Engineer: The target is a type II toxin-antitoxin system HigB family toxin from Duganella: MRLVSLKVLKDFCSRRPDASGSVRQWAQRIDSITPGNFSELRSFFGSVDHISPFTVFNLGGNKFRLIATVHYASGAVFIRWMLTHAEYDKWTRRYLQGKIKK

The starting antibody Fv, each chain numbered sequentially: VH: EVQLVQSGAEVKKPGASVKVSCKASGYTFTSSLMYWVRQAPGQGLEWIGEIYAVLGLDNFNEKFKSRATLTVDTSTSTAYLELSSLRSEDTAVYYCARKGANGYWGQGTLVTVSS VL: DIQMTQSPSSLSASVGDRVTITCKASQNVLRFLAWFQQKPGKAPKGLIYSASYLASGVPSRFSGSGSGTDFTLTISSLQPEDFATYYCQQNYNDHITFGQGTKVEIK

Analyst: All structures and binding changes here are predicted, not measured.

Engineer: What happens to binding in the L:L30R mutant?

Analyst: It likely goes up. In CDR-L1, L:Leu30 only grazes target Phe44, whereas arginine's longer chain rests against it. L:Arg31 also gains a salt bridge to target Glu40, and L:Asp94 a hydrogen bond to target Gln25. The edit stays.

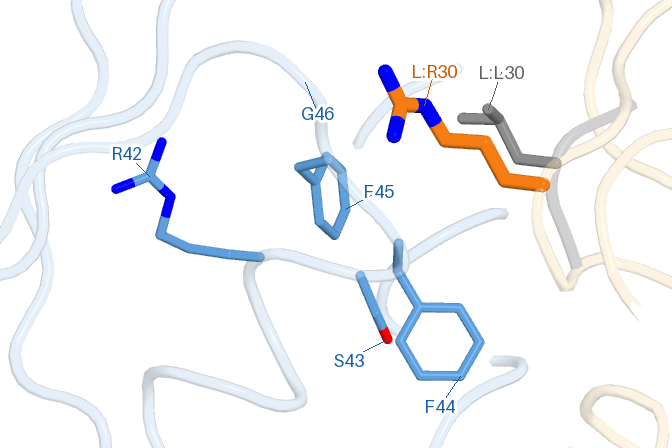
L:L30R near target Ser43 and Phe44, with the old side chain gray, the new one orange and target residues blue. Each close-up shows one of several predicted models, with close polar atoms joined by dashes; the description keeps to bonds found in a majority of the models.

Engineer: How does H:L33F/H:A101P fare against the running best?

Analyst: It is predicted to fare better. In CDR-H1, H:Leu33 touches target Gln28, while phenylalanine's broad ring also covers Arg24 and Ala27 on that helix. In CDR-H3, proline firms up alanine's faint contact with target Thr34. Either could help, and both carry forward.

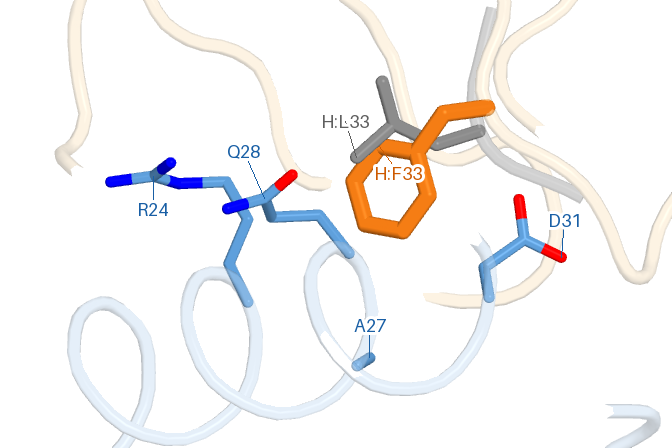
H:L33F with target Arg24, Ala27, Gln28 and Asp31.

Engineer: How does H:Y52F change affinity?

Analyst: Probably leaves it unchanged. This CDR-H2 ring keeps touching target Ala27 and adds Leu6, so the hydroxyl seems dispensable. Tyrosine stays.

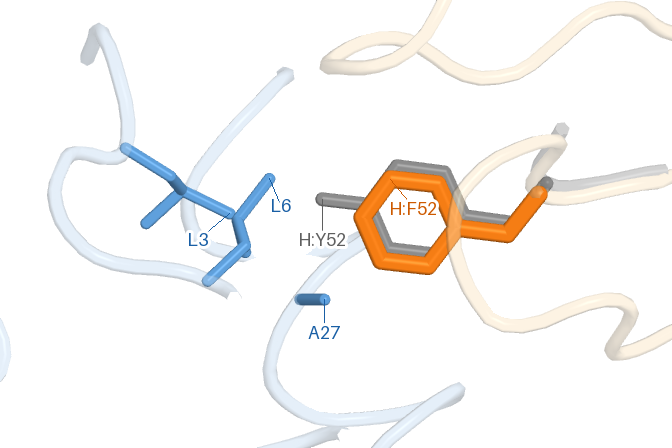
H:Y52F with target Leu3, Leu6 and Ala27.

Engineer: Say we make L:N93T. Gain, loss, or no real change?

Analyst: No real change is predicted. Both residues merely brush target Gln25 and Gln28 from CDR-L3, so little seems at stake. We keep asparagine.

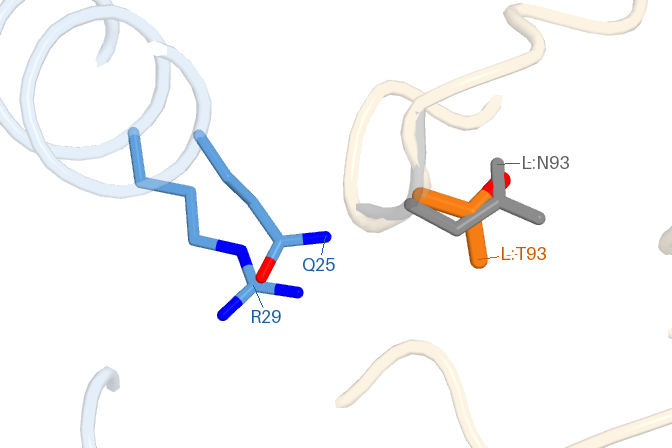
L:N93T with target Gln25 and Arg29.

Engineer: What happens to binding with H:L57Y?

Analyst: It likely stays put. In CDR-H2, tyrosine extends leucine's contact with target Arg24 to Val23, but L:Arg31 loses its salt bridge, among other shifts that may cancel out. Leucine stays.

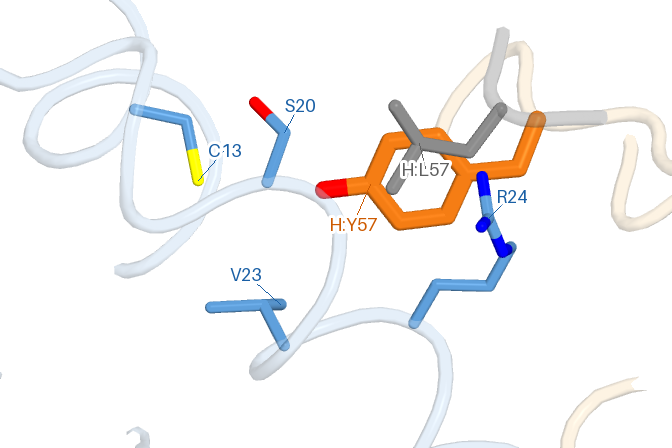
H:L57Y with target Ser20, Val23 and Arg24.

Engineer: How does L:I96S compare with the running best?

Analyst: It fares better in the predictions and is kept. Neither residue steadily touches the target from this CDR-L3 position, so the effect may be indirect. The smaller side chain might let the loops settle: H:Phe33 gains a backbone hydrogen bond to target Asp31, and H:Lys99 leans against target Gln28.

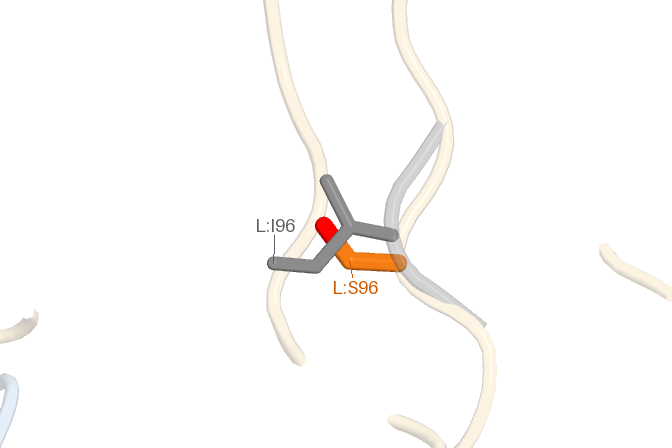
L:I96S, with no target residue near enough to draw.

Engineer: How does H:G100E/L:Y53F/L:N91D change affinity?

Analyst: Probably lowers it. In CDR-L2, phenylalanine lacks the hydroxyl that bonds to target Glu40. L:Asp91 keeps asparagine's backbone bond to target Gln28. In CDR-H3, glutamate replaces glycine near target Asp31, which loses its hydrogen bonds to H:Ser32 and H:Phe33. Added negative charge may be unwelcome, but the edits can't be separated, and all are dropped.

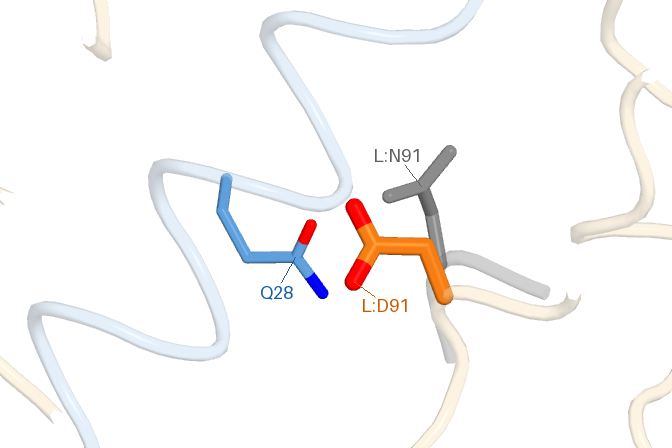
L:N91D with target Gln28.

Engineer: Say we make L:S50E. Gain, loss, or neither?

Analyst: A large predicted loss. This CDR-L2 serine sits against target Phe44. Glutamate adds contact with target Ile33 and hydrogen bonds to Thr34, but brings its charge close to target Glu40, and L:Tyr49 loses its hold on Thr34. Repulsion and displacement plausibly outweigh the new bonds, so serine stays.

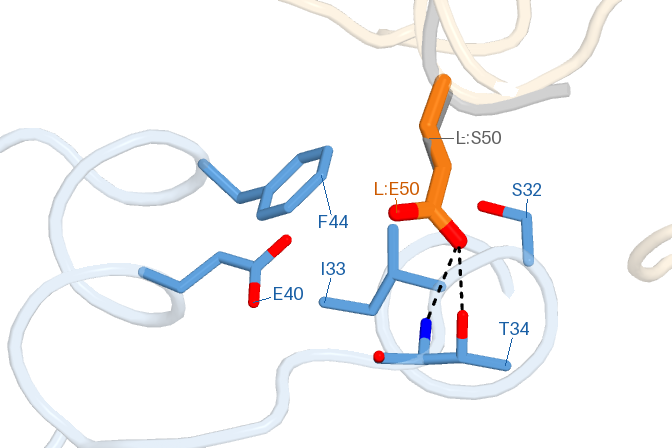
L:S50E with target Ile33, Thr34, Glu40 and Phe44.

Engineer: What happens to binding with H:N59W/H:G100Q/L:R31W?

Analyst: It likely falls sharply, and the mutant can't be placed reliably on the target. In the running best, H:Asn59 meets target Arg24, H:Gly100 skims Asp31 and Ser32, and L:Arg31 engages Glu40, Ser43 and Phe44. Bulkier residues may crowd these sites, but the cause is unresolved. None is kept.

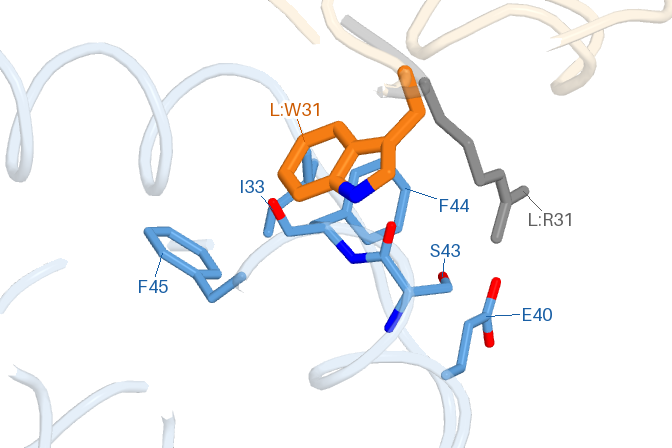
L:R31W laid onto the earlier design's pose, with target Glu40, Ser43 and Phe44.

Engineer: How does H:N59S fare against the running best?

Analyst: About equally, by prediction. Serine preserves this CDR-H2 contact with target Arg24, suggesting the amide isn't essential. Asparagine stays.

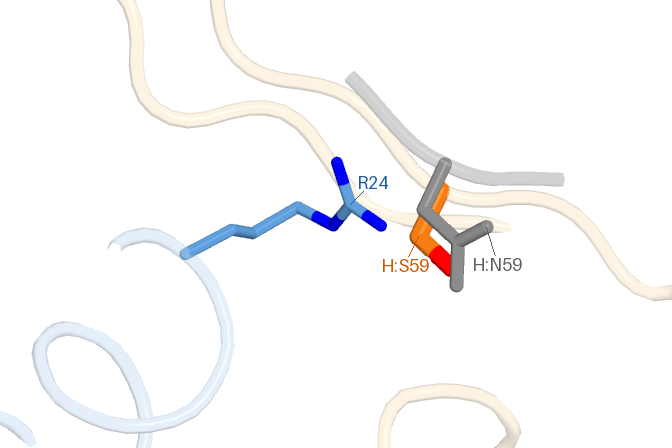
H:N59S with target Arg24.

Engineer: How does H:N59M/L:Y53F change affinity?

Analyst: Probably lowers it. Methionine reaches target Gln28 as well as Arg24, but target Glu40 loses both the L:Tyr53 hydrogen bond and the L:Arg31 salt bridge. Both mutants containing L:Y53F do worse, hinting that Glu40 needs a polar partner, though neither isolates that edit. The pair is dropped.

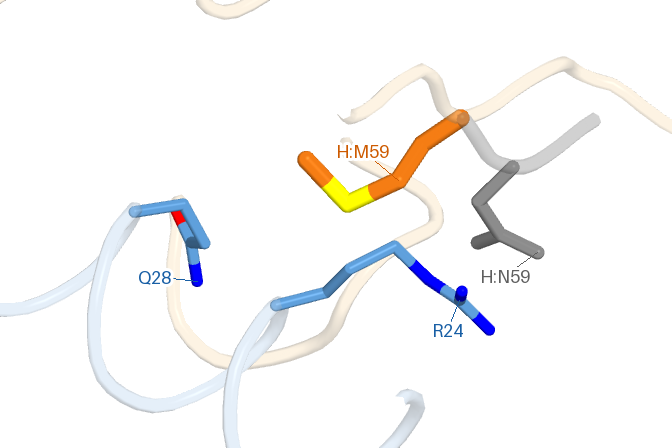
H:N59M with target Arg24 and Gln28.

Engineer: Say we make H:F33Y. Gain, loss, or neither?

Analyst: A predicted loss. Tyrosine still covers target Arg24, Ala27 and Gln28 and bonds to the Arg24 backbone, but gives up packing and a backbone hydrogen bond with target Asp31. Accommodating the hydroxyl may shift the ring. Phenylalanine stays.

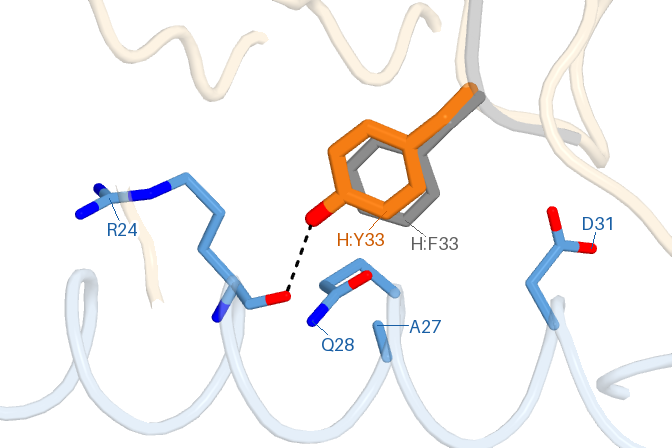
H:F33Y with target Arg24, Ala27, Gln28 and Asp31.

Engineer: What happens to binding with L:N91G?

Analyst: It likely goes up. This CDR-L3 position bonds to target Gln28 through its backbone, so glycine keeps the bond, and H:Glu50 gains a salt bridge to target Arg24. Removing the side chain may give the loop room to adjust. Glycine carries forward.

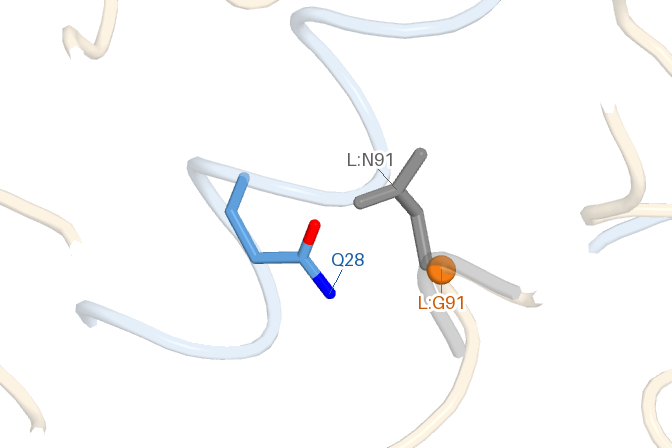
L:N91G with target Gln28.

Engineer: How does L:Y49F/L:Y92N compare with the running best?

Analyst: It is predicted to fare far worse. At framework position L:49, phenylalanine loses tyrosine's hydrogen bond and close contact with target Thr34. In CDR-L3, asparagine trades ring packing against target Arg29 for a hydrogen bond. L:Arg30 also ends up near that like-charged residue, and several heavy-chain polar contacts vanish. Either edit could be responsible, and both tyrosines stay.

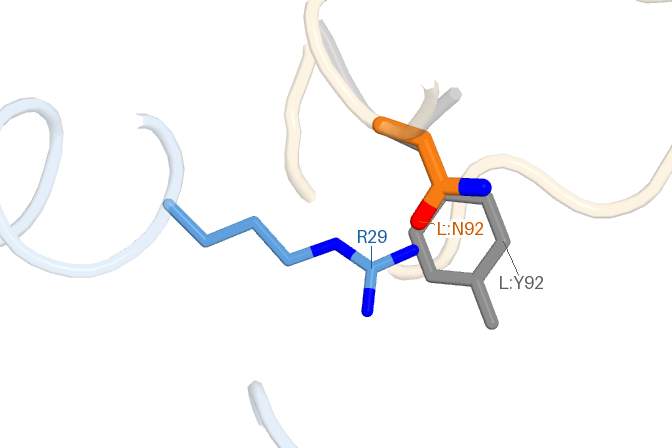
L:Y92N with target Arg29.

Engineer: How does H:L57F/H:P101Y/L:F32I change affinity?

Analyst: Probably lowers it a great deal. H:Phe57 adds target Ser20 and Val23, and H:Tyr101 still meets Thr34. In CDR-L1, isoleucine keeps target Arg29 and Phe44 but misses Ile33, which the ring reaches. Heavy-chain bonds to target Arg24, Gln28 and Asp31 are also lost. The new shapes may unsettle the fit, with no single edit clearly at fault. All are dropped.

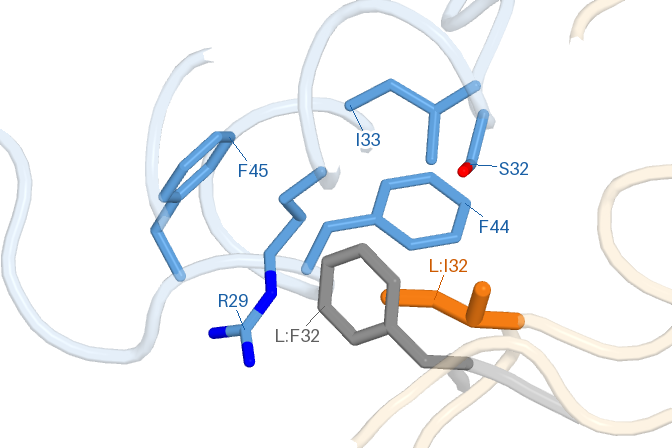
L:F32I with target Arg29, Ile33 and Phe44.

Engineer: Say we make H:T30E/L:R31L/L:Y53K. Gain, loss, or neither?

Analyst: A predicted gain. L:Leu31 gives up arginine's bonds to target Glu40 and Ser43 but still lies against Ser43 and Phe44. L:Lys53 replaces tyrosine's hydrogen bond to Glu40 with a salt bridge and also bonds to target Thr34, side chain and backbone. H:30, in CDR-H1, has no lasting target contact either way. Lysine plausibly takes over the charge pairing, though credit can't be assigned. All three are kept.

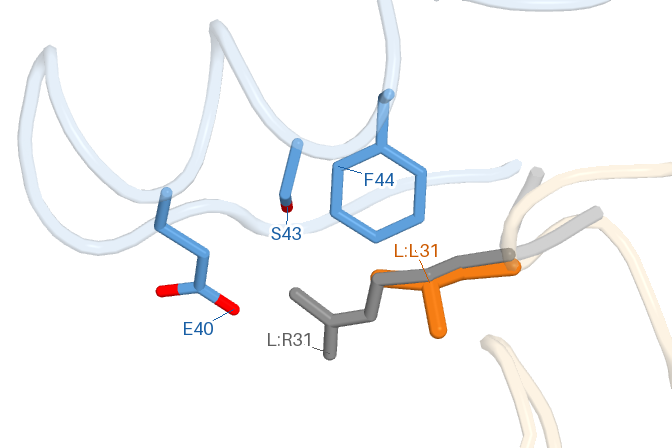
L:R31L with target Glu40, Ser43 and Phe44.

Engineer: What happens to binding with H:Y52F on this background?

Analyst: It likely stays put again. Phenylalanine retains target Leu6 and adds Ala27, suggesting the ring does the work. Tyrosine stays.

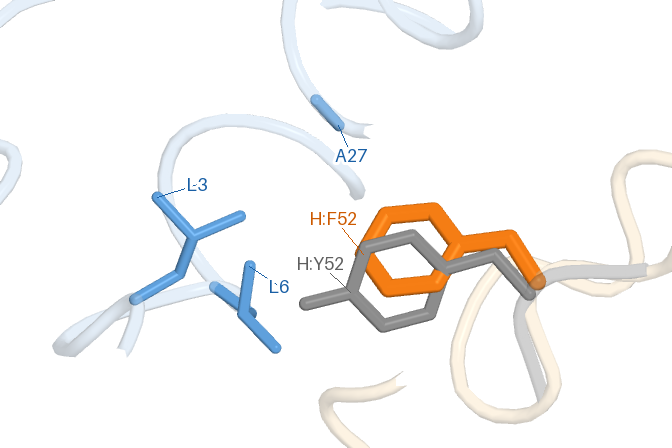
H:Y52F with target Leu3, Leu6 and Ala27.

Engineer: Which design is best overall, and what does this target want?

Analyst: The best carries H:T30E/H:L33F/H:A101P/L:L30R/L:R31L/L:Y53K/L:N91G/L:I96S. It has a confidently modelled interface and is predicted to bind far better than the start: VH: EVQLVQSGAEVKKPGASVKVSCKASGYTFESSFMYWVRQAPGQGLEWIGEIYAVLGLDNFNEKFKSRATLTVDTSTSTAYLELSSLRSEDTAVYYCARKGPNGYWGQGTLVTVSS VL: DIQMTQSPSSLSASVGDRVTITCKASQNVRLFLAWFQQKPGKAPKGLIYSASKLASGVPSRFSGSGSGTDFTLTISSLQPEDFATYYCQQGYNDHSTFGQGTKVEIK

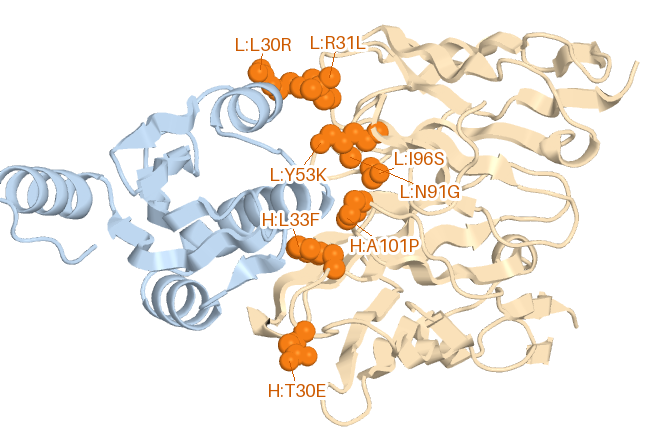
The final complex, target pale blue and binder pale orange, with side chains that differ from the start as orange spheres.

Along the target helix from Arg24 to Asp31, the predictions favor phenylalanine over tyrosine at H:33, with polar contacts from H:Ser32, H:Lys99 and L:Asp94. Nearby, H:Tyr52, H:Val54 and H:Leu55 offer hydrophobic surface to target Leu6. Positions H:52, H:57, H:59 and L:93 tolerate some change without predicted gain.

Around target Phe44, the favored design has long L:Arg30, hydrophobic L:Leu31 and small L:Ser50, while aromatic L:Phe32 and L:Tyr92 cover target Arg29. Target Thr34 meets H:Pro101 and hydrogen-bonds to L:Tyr49 and L:Lys53, whose positive charge complements target Glu40. Small residues are favored at L:91 and L:96, probably for loop fit.

The predictions argue against negative charge near target Glu40 and, less certainly because those edits come in groups, against removing polar partners of Thr34 and Glu40, replacing the rings beside Arg29, or adding several bulky residues at once. Extra contacts alone don't ensure a predicted gain when they displace existing ones.